# Mutations in a nanobody against Podospora NADH-ubiquinone oxidoreductase

The starting design is a 113-residue nanobody modelled across helices and strands of a chain from Podospora NADH-ubiquinone oxidoreductase. Every structure and binding effect described here is computed rather than measured.

Target: MSGRYAFAKGLKEVRFLFCQTGEHSAATRSFLSRAYPIMKKNNPSTPIMLREAQGTLPKIYARYGLGQEKSQSLEGLSDKQIEDAVTQLVKNETS

Starting design: DVQLQASGGGSVQAGGSLRLSCVASQNIESLLFVGWYRQVPGSQRERVALIMHDQIRYAGSVEGRFTISRDNAKNSIYLQMNNLKPEDSAVYYCRAGSARSYWGQGTQVTVSS

Modelled complex:
């Protein structure tokens, strides 16, 4: 495992929302199964919150400093598209 | 497919303890979640406790009384249930998964007052 998912310095927190059973969250659950350990290993001081709830559509939130937050729906995305969306958000600096 | 077998249920008086075990037919360390659910007749299964990587969540009604754990070397998931109440009486199911999930067969817990 290389140094993939090196988070931007300004990223304060990541939250993943998803459903424990819903098909709309299956790709997100698969992504988290493989990627969470790598993200945590490479960014041990950045909180990565897993917020599963019945019926919740899959979504990622990234919180940056000074009240800035971005989010993106993960519904309908393939595994590669989820990887790309997550990468964009976690490597993004505030503009 | 992962097969899960739950055991350890039984009858106890209120205030007592039980420990549930769930053995998986293959390694489950890489799965996103493992957990315990319970169901009383006529209701949906409700989540009792869940481990997702290094994060653990409990239903509010059992927090402080139940402890979920796992032993990856034994492909096993445990639920230590202390200070049991009659309301905890249910069939308990273990569950594990990522994109797909798998259920164990239920084990009955009965708590008498």
């Amino acid at each position: 495992m290389s140094g993939r998912y090196a988070f931007a310095k300004g990223l304060k927190e990541v939250r993943f929302l998803f459903c424990q059973t819903g098909e709309h969250s299956a790709a997100t659950r698969s992504f988290l199964s493989r990627a969470y350990p790598i993200m945590k290993k490479n960014n041990p001081s950045t909180p990565i919150m897993l917020r599963e709830a019945q019926g919740t559509l899959p979504k990622i939130y990234a919180r940056y400093g000074l009240g800035q937050e971005k989010s993106q729906s993960l519904e309908g995305l393939s595994d590669k598209q989820i990887e790309d969306a997550v990468t964009q958000l976690v490597k993004n600096e505030t503009s | 497919d992962v097969q899960l077998q739950a055991s350890g249920g039984g009858s106890v008086q209120a205030g007592g303890s039980l420990r549930l075990s769930c053995v998986a037919s293959q390694n489950i360390e890489s799965l996103l979640f493992v957990g315990w659910y319970r169901q009383v007749p006529g209701s949906q299964r409700e989540r009792v406790a869940l481990i997702m990587h290094d994060q653990i969540r409990y239903a509010g009604s059992v927090e402080g009384r139940f402890t979920i754990s796992r032993d990856n070397a034994k492909n096993s998931i445990y639920l230590q249930m202390n200070n049991l109440k009659p309301e905890d009486s249910a069939v308990y199911y273990c569950r594990a998964g990522s994109a797909r999930s798998y259920w164990g067969q239920g084990t009955q817990v009965t708590v008498s007052s």

Numbering is sequential along each chain, without an antibody scheme. In CDR1, binder L32 rests against target F18, R29, L32 and S33. CDR2 spans target Y36 and the strand from I48 to E52, while CDR3 meets the target around R29. This design is the first template, and a mutant replaces the template only when predicted to bind better.

## L50N/Q55I/R57W

Per the model, L50N/Q55I/R57W probably lowers affinity greatly. No reliable pose emerges. Binder Q55 and R57 normally hydrogen-bond to the target strand's backbone, and their replacements plausibly disrupt this polar pairing.

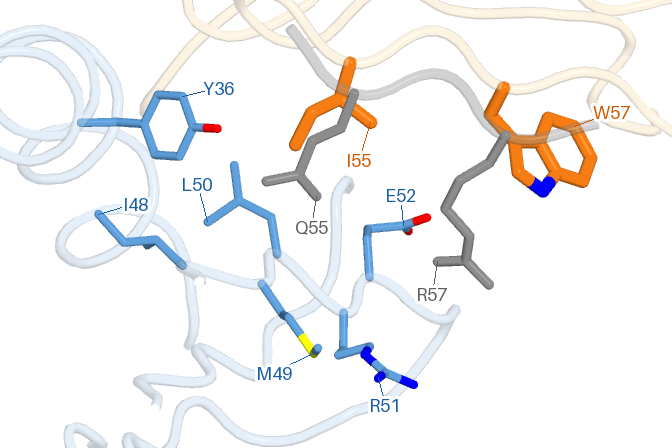
Q55I/R57W near target Y36, I48, L50 and E52, with old side chains gray, new ones orange and target residues blue. The close-ups each come from a single predicted structure, whose polar contacts are dashed; a bond that most other predictions lack is treated as absent in the text.

## H53N/D54K

Following H53N/D54K, the complex shows severely impaired predicted binding. Both original residues lie against target Y36, which binder D54 also hydrogen-bonds. The mutant cannot be placed confidently, so any harm from reversing the charge remains conjecture.

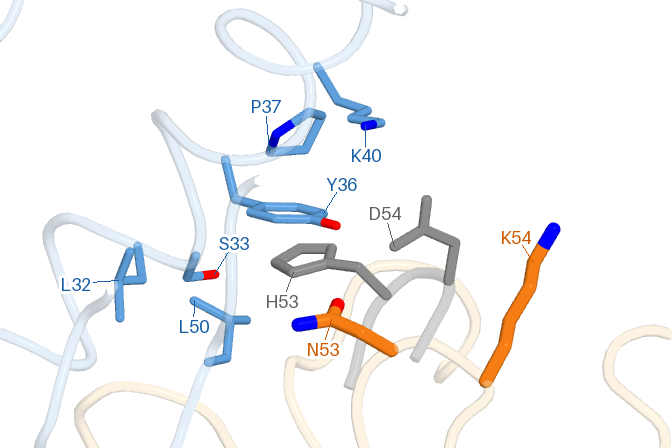
H53N/D54K near target Y36, P37 and K40.

## S30R/H53F/A99S

S30R/H53F/A99S leaves the predicted interaction about as strong as before, and the template stays. Binder F53 keeps the histidine's packing against target S33, Y36 and P37, although hydrogen bonds from binder positions 30 and 53 disappear. Those bonds may be dispensable, or their loss offset.

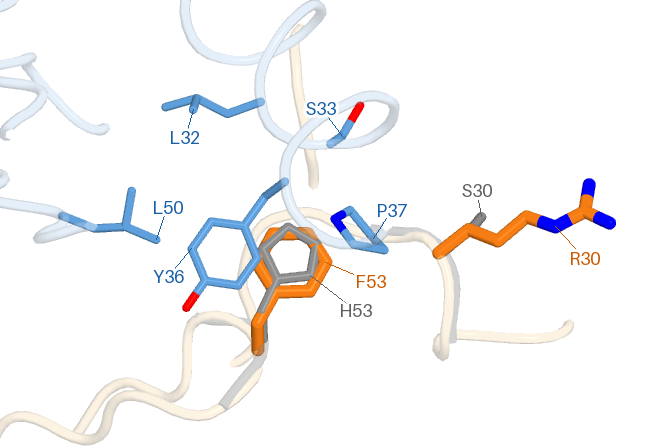
S30R/H53F near target L32, S33, Y36 and P37.

## L50R/M52N

According to the model, L50R/M52N probably lowers affinity. Binder R50 gains a salt bridge to target E52, and binder N52 hydrogen-bonds the same glutamate, but the methionine's contact with target F18 vanishes. The new polar contacts may not repay the lost hydrophobic packing.

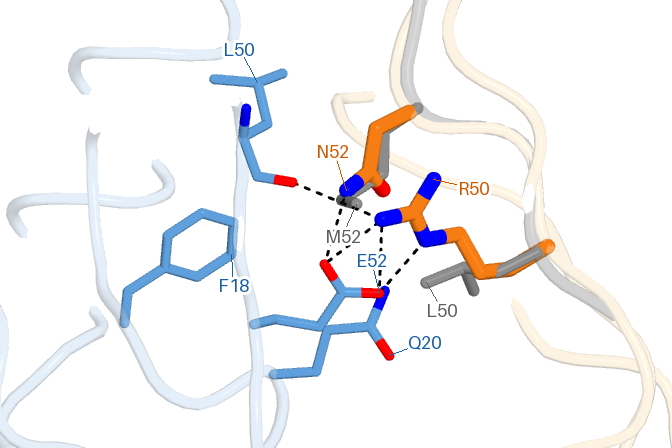
L50R/M52N near target F18, L50 and E52.

## L32D/R57E

After L32D/R57E, computed binding is far poorer. No dependable pose remains, but chemistry suggests why: one carboxylate replaces a leucine nestled against target F18, and another turns attraction to target E52 into likely repulsion.

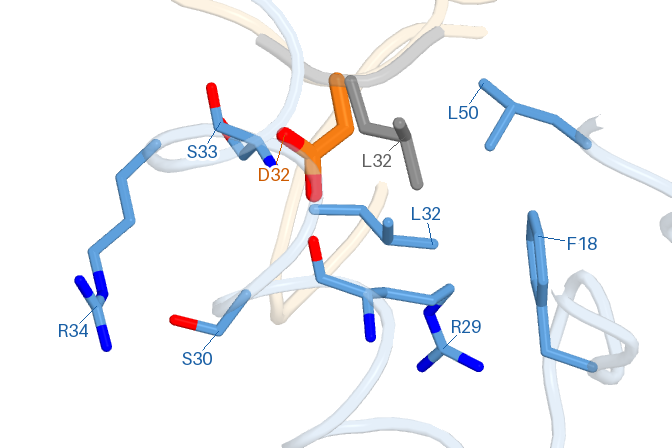
L32D, laid onto the template's pose, near target F18, R29, L32 and S33.

## S30Y/L32H/F33D

S30Y/L32H/F33D is predicted to weaken the interaction sharply. The mutations remove binder L32 from its partly hydrophobic seat and add an acid next door. With the mutant's placement uncertain, their effects cannot be separated.

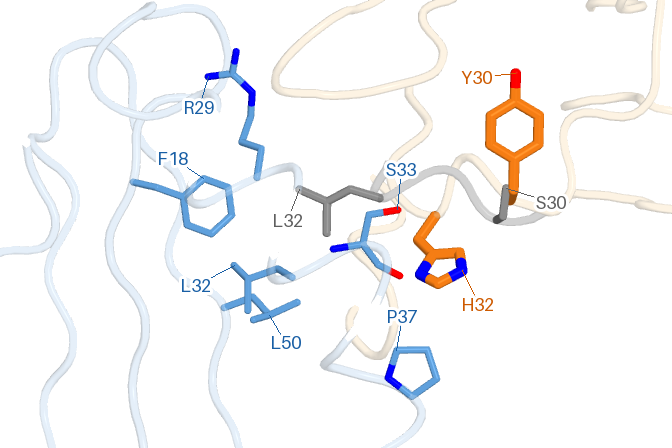
S30Y/L32H, laid onto the template's pose, near target F18, L32 and S33.

## D54E/A99S

The model indicates that D54E/A99S reduces affinity. Binder E54 retains the contacts with target Y36, whereas binder S99 loses the alanine's packing against target A26. Binder R57 also comes near the similarly charged target R51, and either change could contribute.

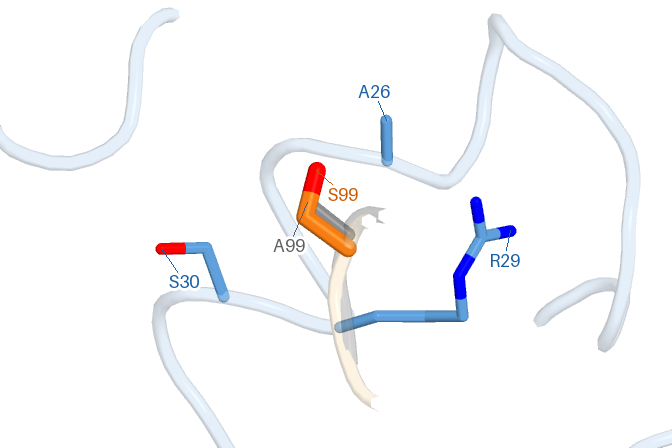
A99S near target A26, R29 and S30.

## L50A/R95Q/S98N

With L50A/R95Q/S98N, the complex shows impaired modelled binding. Binder Q95 gains a hydrogen bond to target Q20, but binder positions 30 and 98 lose theirs to target S33. Closer contact with the target loop may come at the helix's expense.

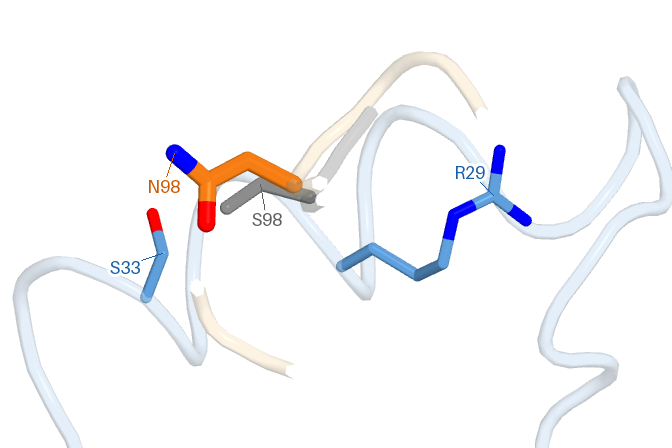
S98N near target R29 and S33.

## S30A/L50Q

The expected effect of S30A/L50Q is a weaker interaction. Binder Q50 hydrogen-bonds target Q20, while binder A30 loses the backbone bond to target S33 and only grazes it. Again, a new bond to target Q20 appears insufficient.

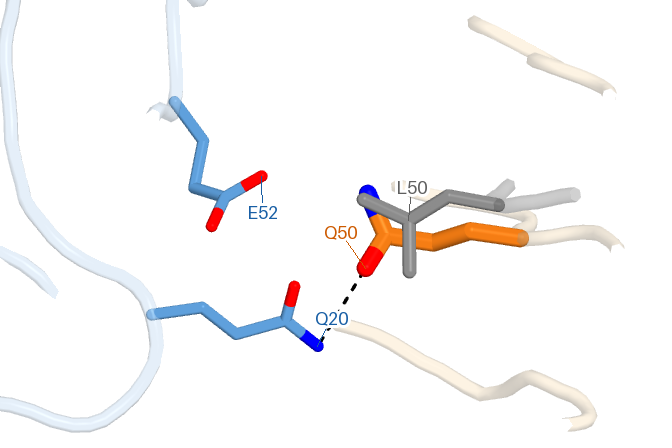
L50Q near target Q20 and E52.

## S30K/M52L

Per the model, S30K/M52L probably lowers affinity. Binder K30 preserves the backbone bond to target S33. Binder L52 still touches target L50 but loses F18 and E52, suggesting that branched leucine lacks methionine's reach.

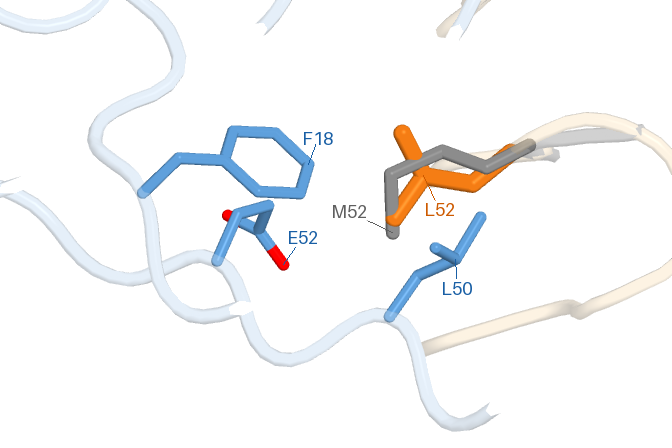
M52L near target F18, L50 and E52.

## L32I/D54G

Following L32I/D54G, predicted binding falls steeply. The model finds no convincing pose. Glycine removes the side chain that engages target Y36, and isoleucine reshapes a central CDR1 contact, so either could be responsible.

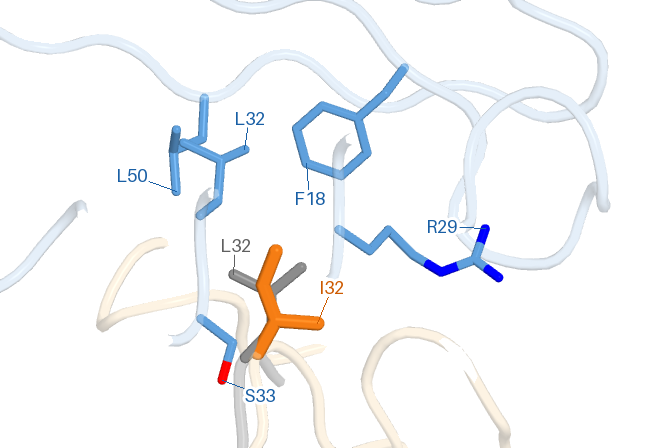
L32I near target F18, R29, L32 and S33.

## S30I/M52L

S30I/M52L weakens the computed interaction. The backbone bond to target S33 survives, and binder L52 reaches target F18 and L50 this time. Packing against target E52 is again missing, a possible cause.

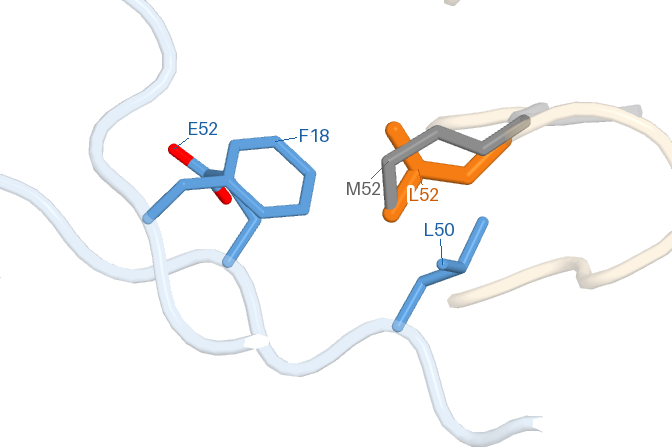
M52L beside target F18, L50 and E52.

## S30G/M52L/R100V

In the model, S30G/M52L/R100V reduces affinity. Binder G30 keeps the backbone bond, and position 100 makes no lasting contact before or after. Leucine once more misses target E52, which casts suspicion on M52L, although it is never tested alone.

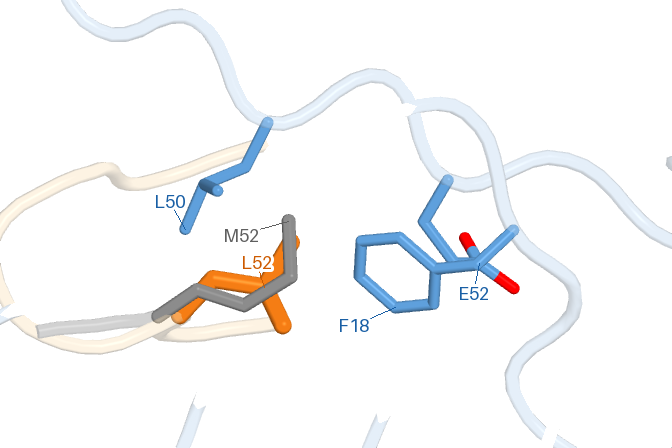
M52L with target F18, L50 and E52.

## L32F/F33T/D54N

After L32F/F33T/D54N, the complex shows improved predicted binding, and this mutant becomes the template. Binder F32 keeps contact with target L32 and S33 while trading F18 and R29 for Y36 and L50. The larger ring plausibly suits this aromatic and aliphatic surface. Binder T33 only brushes target Q20, and binder N54 preserves the contacts with target Y36. The gain comes despite lost hydrogen bonds from binder S30 and H53.

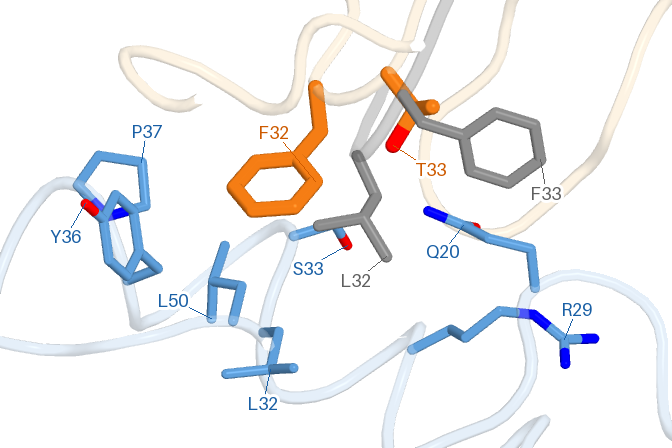
L32F/F33T near target Q20, L32, S33, Y36 and L50.

## R57H/R95K

R57H/R95K is expected to weaken the interaction greatly relative to the new template. Binder H57 loses the arginine's salt bridge and backbone hydrogen bond to target E52, perhaps because it is shorter and mostly neutral. Binder F32 also leaves target Y36. Added bonding from binder K95 and T33 to target Q20 apparently cannot compensate.

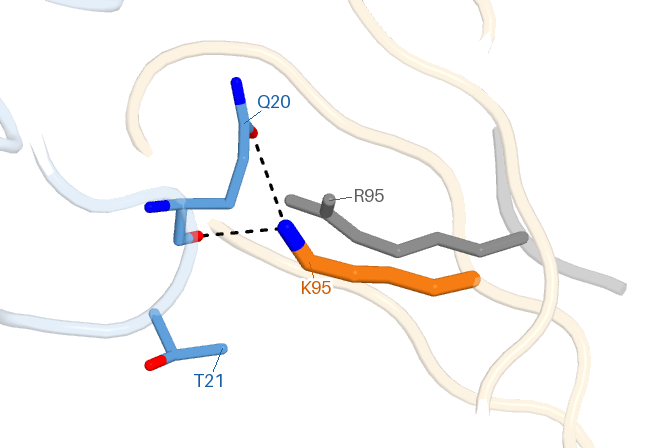
R95K near target Q20 and T21.

## R57W/A99V

The model suggests that R57W/A99V lowers affinity. Binder V99 adds contacts with target A26 and R29, but binder W57 finds no stable partner, and binder L50 and M52 lose their packing against target E52. A looser hold on that glutamate is a likely explanation.

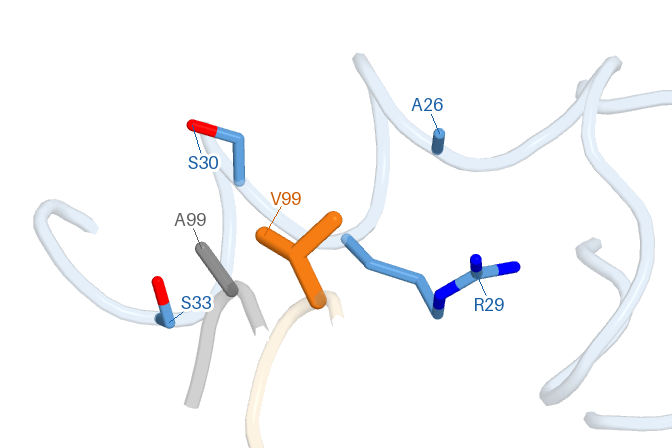
A99V near target A26, R29 and S30.

## T33F/N54D

Following T33F/N54D, modelled binding improves, and the mutant becomes the template. Both mutations restore starting residues, and their essentially unchanged contacts do not explain the gain. Elsewhere, binder F32 loses contact with target L50, and binder R95 no longer lies close to target R29, possibly easing repulsion.

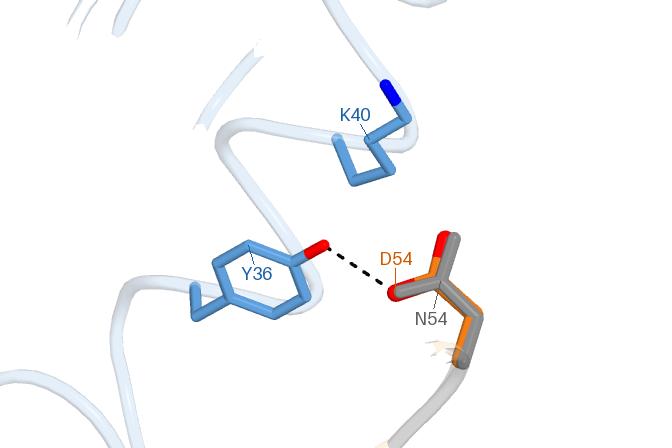
N54D near target Y36 and K40.

## M52R/R57K

M52R/R57K greatly weakens the predicted interaction. No trustworthy pose results. Arginine would bring charge to the methionine's seat against target F18 and L50, while lysine may fail to reproduce binder R57's bond to the target E52 backbone.

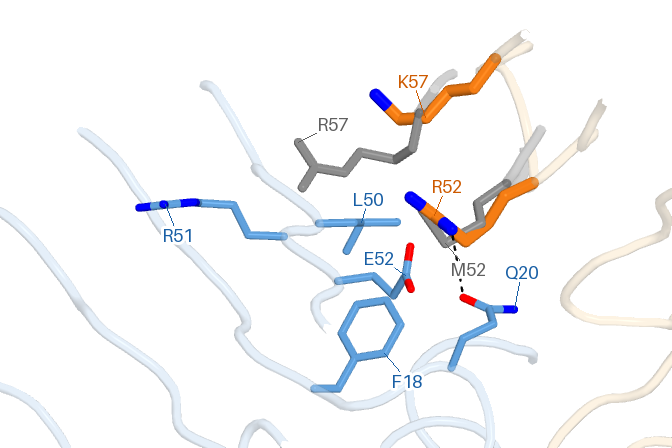
M52R/R57K near target F18, L50, R51 and E52.

## The final design and what the target favors

The best design is the T33F/N54D mutant: DVQLQASGGGSVQAGGSLRLSCVASQNIESLFFVGWYRQVPGSQRERVALIMHDQIRYAGSVEGRFTISRDNAKNSIYLQMNNLKPEDSAVYYCRAGSARSYWGQGTQVTVSS

It differs from the start only by L32F, which therefore accounts for its far better predicted binding. The modelled interface is moderately confident.

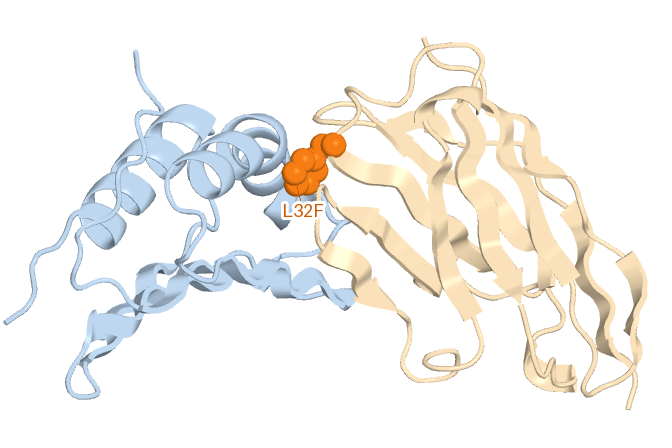
The final complex, with the target pale blue, the binder pale orange and the L32F side chain as orange spheres.

The predictions favor phenylalanine at binder position 32, lying against target L32, S33, Y36 and P37. Other preferences are less certain because they come from combined mutations. In CDR2, they point to flexible, hydrophobic M52 against target F18, L50 and E52; D54 hydrogen-bonding target Y36; Q55 bonding that tyrosine and the strand backbone; and R57 reaching the target E52 backbone. Binder R47, never mutated, forms a salt bridge with the same glutamate. Histidine or phenylalanine appears acceptable at binder position 53.

The predictions discourage polar or charged residues at binder positions 32 and 52, leucine at 52, lysine or glycine at 54, and replacement of binder L50 or R57. They favor keeping the hydrophobic packing and the hold on the target strand over adding hydrogen bonds to target Q20.